Side-chain replacements in a minibinder against a Fur family regulator

The starting design was a 63-residue minibinder modelled against a bacterial transcriptional regulator of the Fur family.

Target sequence: MDALSVLRDHDLSPSYPRKRILEYLMDYHNHPTVGQIYQDLVGDIPSLSKTTVYNTLKTFVERHIAEVITIEGKENRYDLYNPETHAHFKCESCGNVFDISVGMSLLSLPDLQGFEVHDHSVHFNGFCPSCLGSA

Starting design: EYDFEFDVPDGYLYNVIRPEQNGDTITADVEIFDENGNVVSTTTVTIPVDYDYKKGRPTLTVN

Predicted starting complex, target first:
Amino acid sequence: MDALSVLRDHDLSPSYPRKRILEYLMDYHNHPTVGQIYQDLVGDIPSLSKTTVYNTLKTFVERHIAEVITIEGKENRYDLYNPETHAHFKCESCGNVFDISVGMSLLSLPDLQGFEVHDHSVHFNGFCPSCLGSA
Amino acid sequence: EYDFEFDVPDGYLYNVIRPEQNGDTITADVEIFDENGNVVSTTTVTIPVDYDYKKGRPTLTVN
């Protein structure tokens, strides 16, 4: 599904920053900060500001187009909203965020029978393989 | 700060620049982009602070 169709489906008009920021999230799997999105897009959108990027992402989070990944003591990172089961691993050493597939079986847990589940979130904290491998 | 919704002709996009409130209205410049990312028009809009979007979005026109 393209960015303009996603905006339309969530009742958002087609502002150019909205289109480009959403395309950024769709095309890159790097869990960007506001600053990273701004740096990567300002060359193509000279009128872009960090405030516009932040406000656009805030709107996307409110509309379930994006999700925020909070890292203790660090700037927030962002990802596309994914209603399917997935998790984020936050490396305490390098600060990188990794996507972890946890499979659909988590949504079929017996303890959830009879519950109407609207959303879920799974997070891990620790050290990534690269940081553990450094001697 | 301000979250505007505009209707724009098919194939165009918009960007709101430096919205500023003056009493009961907000004034901003709006760039209109074609599908290739080129700015094809710039206009100034003034919108009531309490604009009622239930009546529909304000419309942008390409000159």

The binder's first strand lay along the target from Ser13 to Lys19, where a loop runs into a helix. Binder Tyr14 paired its backbone with target Pro14 and Tyr16, flanked by binder Leu13 and Asn15. From the third strand, binder Glu31 reached target Ser47 and binder Phe33 rested on target Tyr16. The binder's loops supplied salt bridges, from Asp3 and Glu5 to target Arg18 and from Arg57 to target Asp11.

Every structure here, like every gain, loss or tie, was a computational estimate and not a measurement. Each step was compared with the best design up to that point, called the reference.

With F6N, the first step, the complex was predicted to be more loosely bound. Binder Phe6 sat in a loop and hydrogen-bonded to target Ser13 through its backbone. Asparagine could in principle make the same bond, so that contact did not explain the loss, and the variant could not be placed reliably on the target.

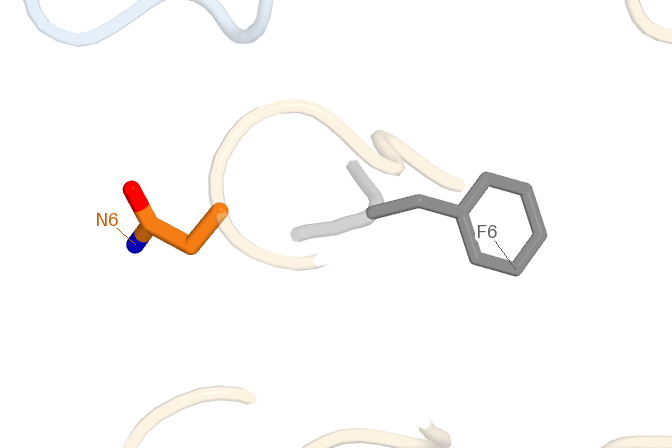
F6N laid onto the earlier design's pose, with the old side chain gray and the new one orange; target residues, blue in close-ups, were too distant to be drawn here. Throughout, dashed lines are the polar contacts of just the one model drawn; the text counts only contacts that most of the models share.

The pairing of L13Y+N15I with the target was computed to be unfavorable. Binder Leu13 had lain against target Pro14, Ser15, Tyr16 and Lys19, while binder Asn15 touched target Pro17 and hydrogen-bonded to target Ser47. Isoleucine has no polar side-chain group for such a bond, which may have mattered, but with two replacements and an uncertain structure the cause stayed open.

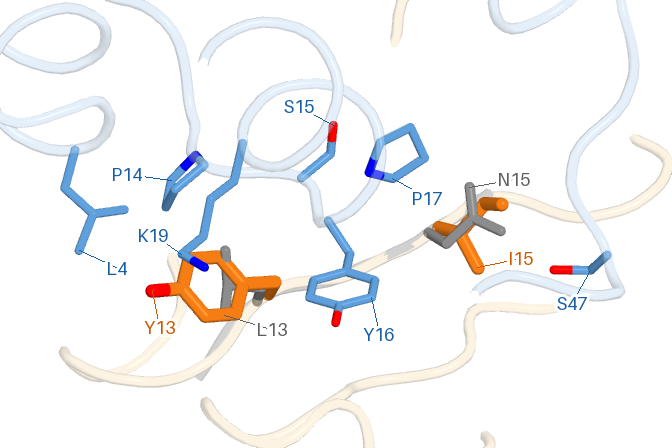
L13Y+N15I with target residues Pro14 to Pro17, Lys19 and Ser47.

What E31Q+R57K did to predicted binding was weaken it. Binder Glu31 had hydrogen-bonded to target Ser47, and binder Arg57 had engaged both the charge and the backbone of target Asp11. Glutamine removes a charge, and lysine offers fewer hydrogen-bonding directions than arginine. Either could have contributed, and no trustworthy model of the complex emerged.

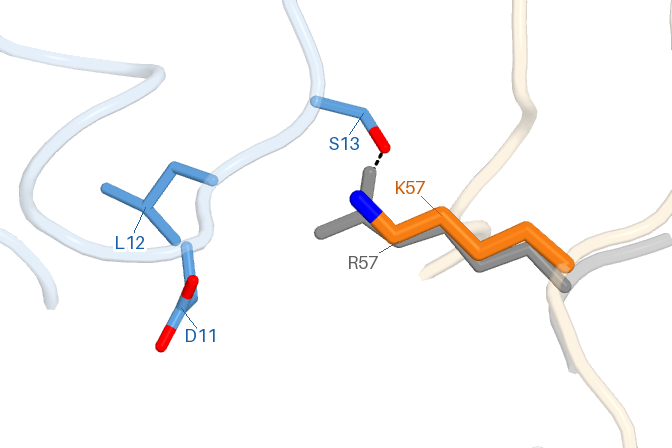
R57K beside target Asp11, Leu12 and Ser13.

Introducing L13F gave a large improvement in predicted binding. On the binder's first strand, Phe13 kept leucine's contacts with target Pro14, Tyr16 and Lys19, though not Ser15. A flat ring plausibly fitted well among a proline, a tyrosine and the hydrocarbon stem of a lysine. The gain came even though binder Asp3 lost its salt bridge to target Arg18. This variant became the reference.

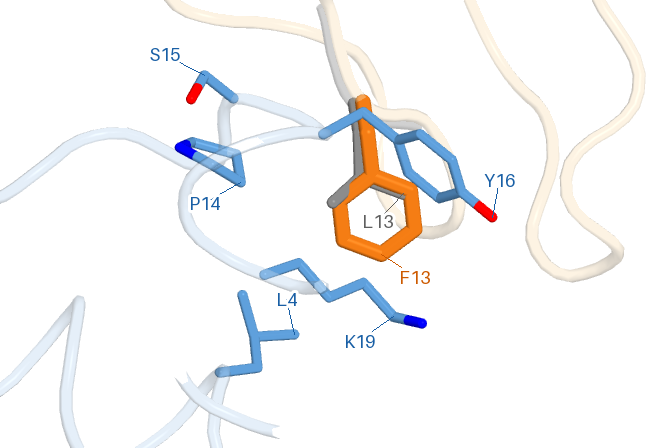
L13F among target Leu4, Pro14, Ser15, Tyr16 and Lys19.

Variant E5D showed a large loss of predicted affinity. From its loop, binder Glu5 had hydrogen-bonded to the backbone and side chain of target Ser13 and formed a salt bridge with target Arg18. Aspartate keeps the charge but is one methylene shorter, so reach was probably the difficulty, although the variant's position was too uncertain to confirm it.

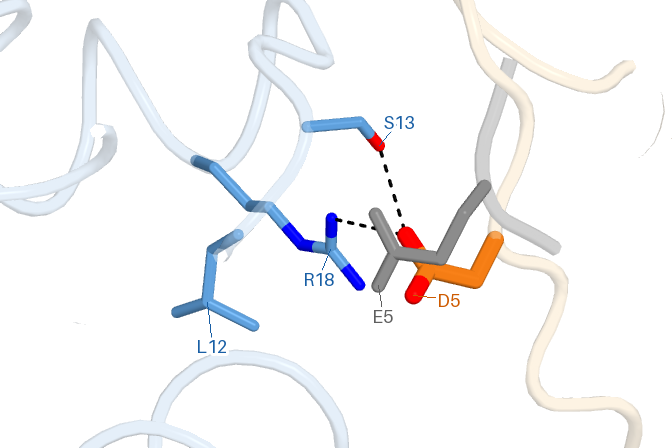
E5D near target Leu12, Ser13 and Arg18.

With E1T, the modelled complex seemed about as tightly bound as before. Glu1, at the binder's amino terminus, had only grazed target Thr51 and Asn55, whereas threonine settled against Asn55. That closer contact brought no clear benefit, and the replacement was not kept.

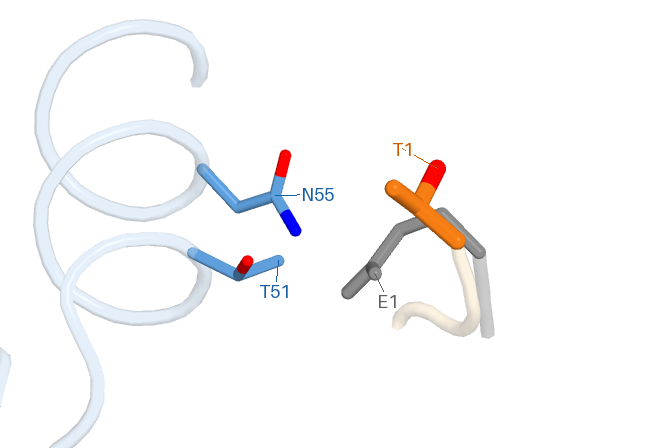
E1T with target Thr51 and Asn55.

For binding to the target, E1N+I17V was predicted to be favorable. Binder Asn1 merely brushed target Asn55, giving up the faint contact with Thr51, and binder Val17 on the first strand leaned on target Ser47 as isoleucine had. One replacement removed a charge and the other trimmed a hydrophobic side chain, but the contacts did not explain the gain, and neither could be credited alone. Both joined L13F in the reference.

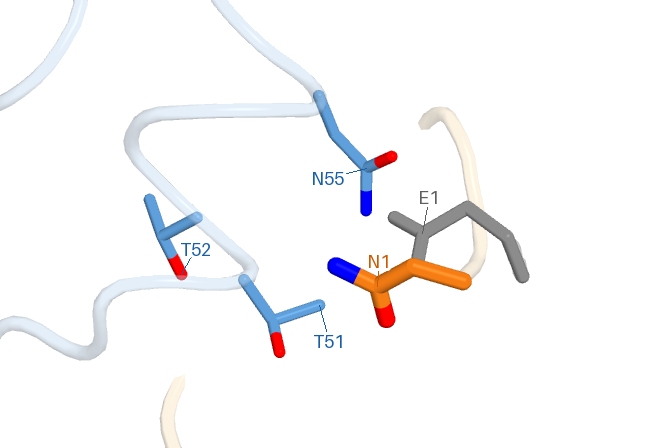
E1N near target Thr51, Thr52 and Asn55.

What E5T did to computed binding was weaken it greatly, leaving no dependable bound arrangement. Threonine is short and neutral, so it could not reproduce the salt bridge from binder Glu5 to target Arg18 and was unlikely to hold target Ser13 in the same way. Together with E5D, this suggested that the site called for a carboxylate at the full length of glutamate.

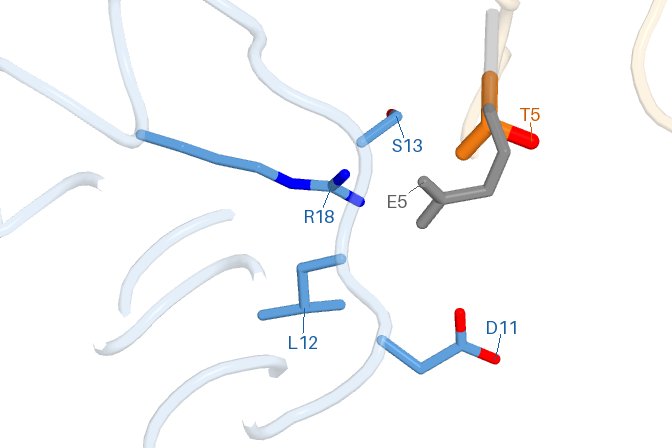
E5T with target Asp11, Leu12, Ser13 and Arg18.

Variant Y14W brought a gain in predicted affinity. Binder Trp14 preserved the backbone pairing with target Pro14 and Tyr16 and a hydrogen bond to target Ser13. Its packing on the target still covered Pro14 and Ser15 but shifted from Ser13 to Arg18, and neighboring binder Phe13 picked up target Ser15. The larger indole may have offered the arginine a good surface, as aromatic faces often do for cations. Y14W was carried forward.

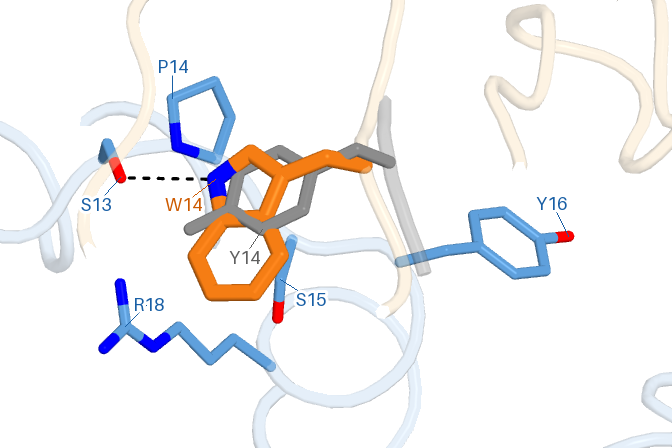
Y14W alongside target Ser13 to Tyr16 and Arg18.

Introducing F13Y produced no real shift in expected binding. Binder Tyr13 touched the same target residues as phenylalanine, namely Pro14, Ser15, Tyr16 and Lys19. The ring apparently did the work, while the added hydroxyl found no hydrogen-bonding partner on the target. The reference kept Phe13.

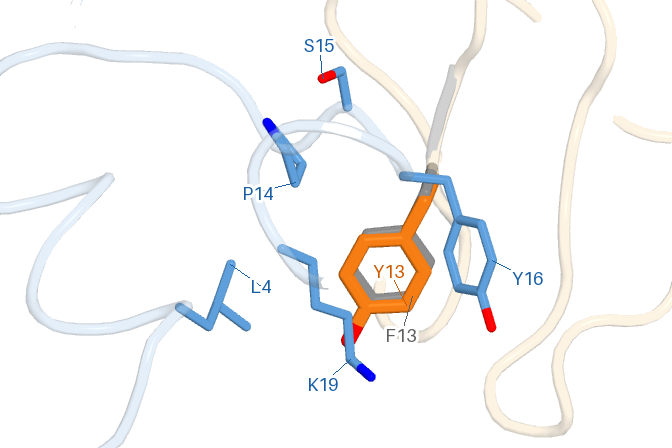
F13Y among target Leu4, Pro14, Ser15, Tyr16 and Lys19.

With W14S+R57F, the complex was predicted to be far more loosely bound, and its geometry was unresolved. Serine removed the binder ring that had covered target Pro14, Ser15 and Arg18, while phenylalanine removed the binder charge that had paired with target Asp11. This step alone could not divide the loss between them.

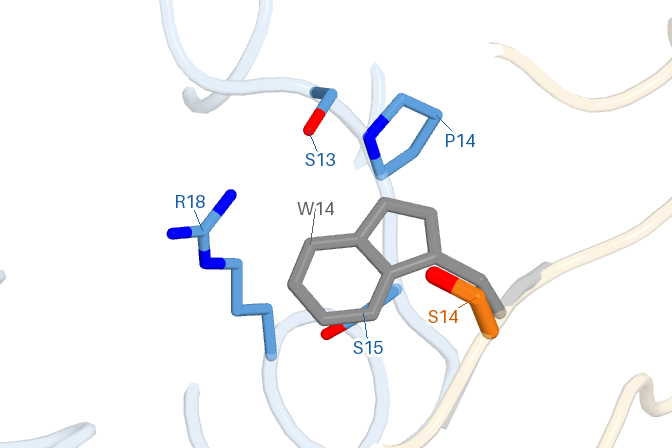
W14S with target Ser13, Pro14, Ser15 and Arg18.

The computed effect of W14Q+N15L on binding was unfavorable. Binder Gln14 retained only its packing on target Ser15 and the backbone bond to target Tyr16. Binder Leu15 touched target Pro17 and Ser47 but lacked asparagine's hydrogen bond. Binder Phe6, Val8 and Phe13 also lost contact with target Ser13, Pro14 and Ser15, respectively, suggesting that these two strand replacements had loosened their surroundings as well.

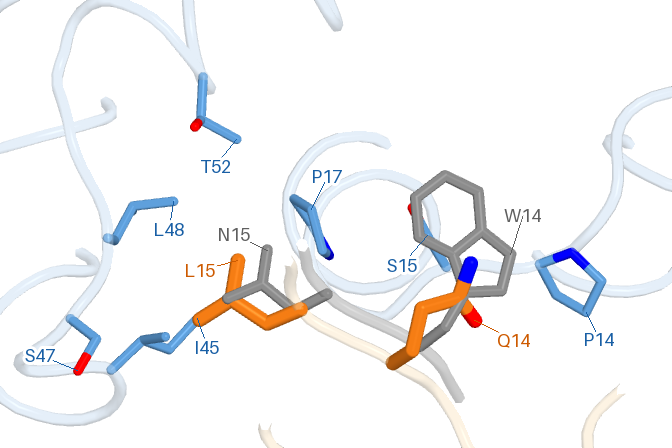
W14Q+N15L with target residues including Pro14, Ser15, Pro17 and Ser47.

What F13H did to predicted binding was weaken it sharply. No reliable placement was found for the variant, so its contacts were unknown. Histidine is aromatic, but smaller and much more polar than phenylalanine, and it probably suited the carbon surfaces of target Pro14, Tyr16 and Lys19 poorly. Since tyrosine had been tolerated, polarity within the ring seemed more costly than a hydroxyl at its tip.

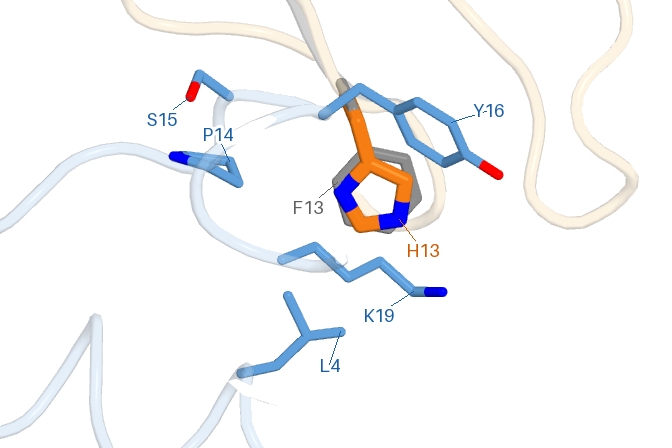
F13H laid onto the earlier design's pose, with target Leu4, Pro14, Ser15, Tyr16 and Lys19.

Variant W14Q+R57H suffered a large loss of predicted affinity and had no well-defined fit to the target. Glutamine again removed the indole from the binder's first strand, and histidine, shorter than arginine and mostly neutral, was unlikely to keep the salt bridge to target Asp11. The drop exceeded that of W14Q+N15L, but neither step isolated the glutamine.

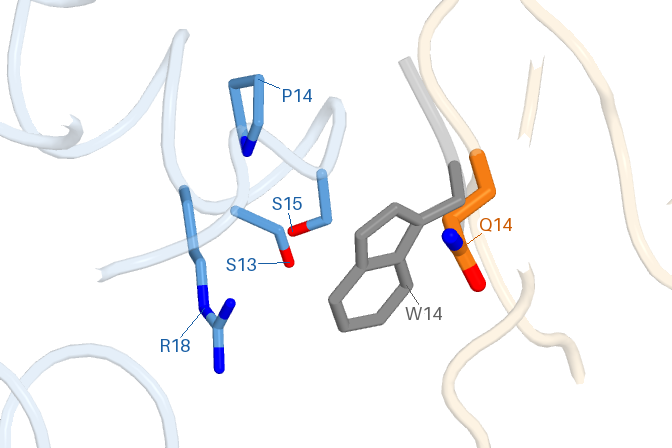
W14Q near target Ser13, Pro14, Ser15 and Arg18.

Introducing F13L+F33Y left modelled binding about where it was. Binder Leu13 covered the same target residues as Phe13, and binder Tyr33 stayed against target Tyr16. Given the large benefit of L13F earlier, reversing it might have been expected to hurt. Perhaps the tyrosine compensated, or perhaps the replacements adopted since had made the phenylalanine less important; the contacts did not settle this. The reference was unchanged.

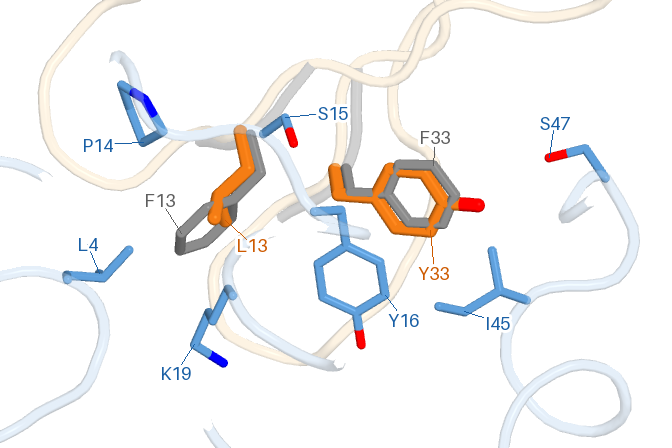
F13L+F33Y with target residues including Pro14, Tyr16, Lys19 and Ile45.

With W14V, the complex seemed far more loosely bound in the prediction, and the binder could not be positioned with confidence. Valine is hydrophobic and well suited to strands, but probably too small to span target Pro14, Ser15 and Arg18. Losing binder Trp14 was thus enough by itself for a large drop, and may have contributed to the earlier double replacements that removed it.

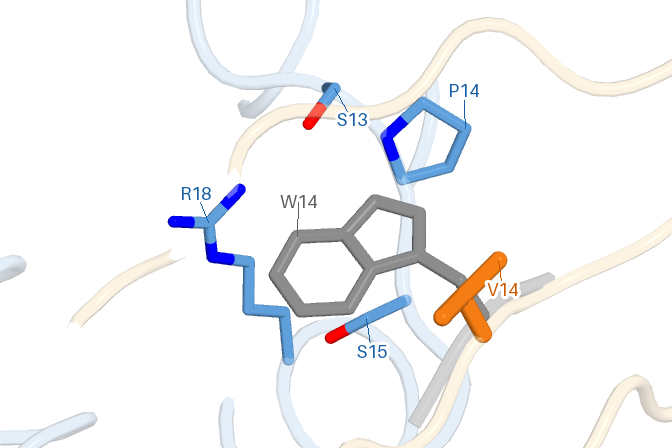
W14V beside target Ser13, Pro14, Ser15 and Arg18.

Against this target, F33R was predicted to be unfavorable. On the third strand, binder Arg33 still lay against target Tyr16 and added a hydrogen bond to the backbone of target Asp44. The backbone of binder Glu35 gained a bond to target Lys19, while binder Glu31 lost its bond to target Ser47. The new polar contacts apparently did not repay the loss of that bond and of the aromatic ring.

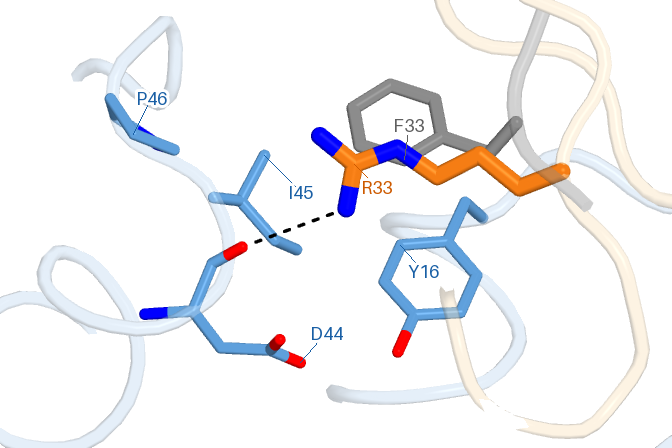
F33R with target Tyr16, Asp44, Ile45 and Pro46.

What R57L did to computed binding was leave it essentially as it was. Binder Leu57 gave up the salt bridge and hydrogen bond to target Asp11 and only skimmed target Ser13. Those loop contacts were apparently worth little, as is common when water competes for charged groups. This pointed toward the partner replacements in the earlier pairs involving binder Arg57, without proving that lysine, phenylalanine or histidine was harmless there. The reference retained arginine.

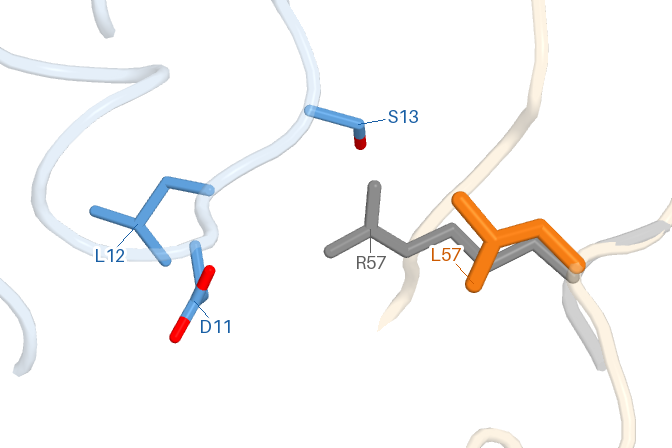
R57L near target Asp11, Leu12 and Ser13.

Variant N36E came out roughly level in predicted affinity. This binder loop position made only glancing contact with target Tyr16 as either asparagine or glutamate. The added charge found no partner on the target, which probably explained its lack of effect, and it was not adopted.

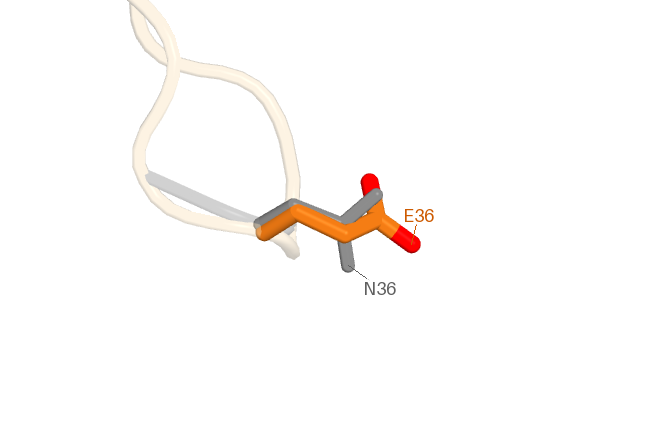
N36E, with no target residue near enough to be drawn.

The best design overall was E1N+L13F+Y14W+I17V. It was predicted to bind far better than the starting design, and its interface was modelled with confidence.

Final design: NYDFEFDVPDGYFWNVVRPEQNGDTITADVEIFDENGNVVSTTTVTIPVDYDYKKGRPTLTVN

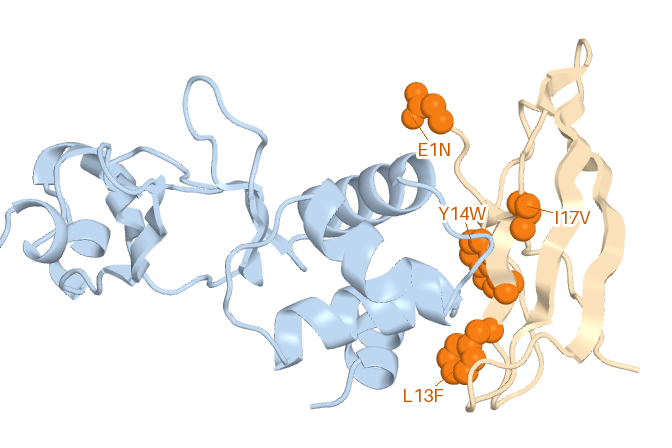
The whole final complex, with the target pale blue, the binder pale orange and the side chains that differ from the start as orange spheres.

The predictions favored a binder that paired a strand with the target's Ser13 to Lys19 segment and relied chiefly on binder positions 5, 13 and 14. Position 5 needed glutamate, apparently to reach both target Ser13 and Arg18, and the shorter aspartate and threonine were heavily penalized. Position 14 did best with tryptophan, ahead of tyrosine, spread over target Pro14, Ser15 and Arg18; every variant without an aromatic ring there lost ground. Position 13 favored phenylalanine or tyrosine against target Pro14, Tyr16 and Lys19. Histidine fared badly there, and leucine kept pace only in a later design that also carried F33Y.

Around that core, the predictions favored an aromatic ring over arginine at binder position 33, facing target Tyr16. Binder Asn15 and Glu31, both bonded to target Ser47, seemed worth keeping, although they were replaced only in pairs, and binder Asn1 and Val17 were likewise supported only as a pair. Binder positions 36 and 57 each tolerated a quite different side chain. The changes to avoid were shortening the glutamate, shrinking the central aromatic residue and putting strongly polar side chains in place of the rings packed on target Tyr16.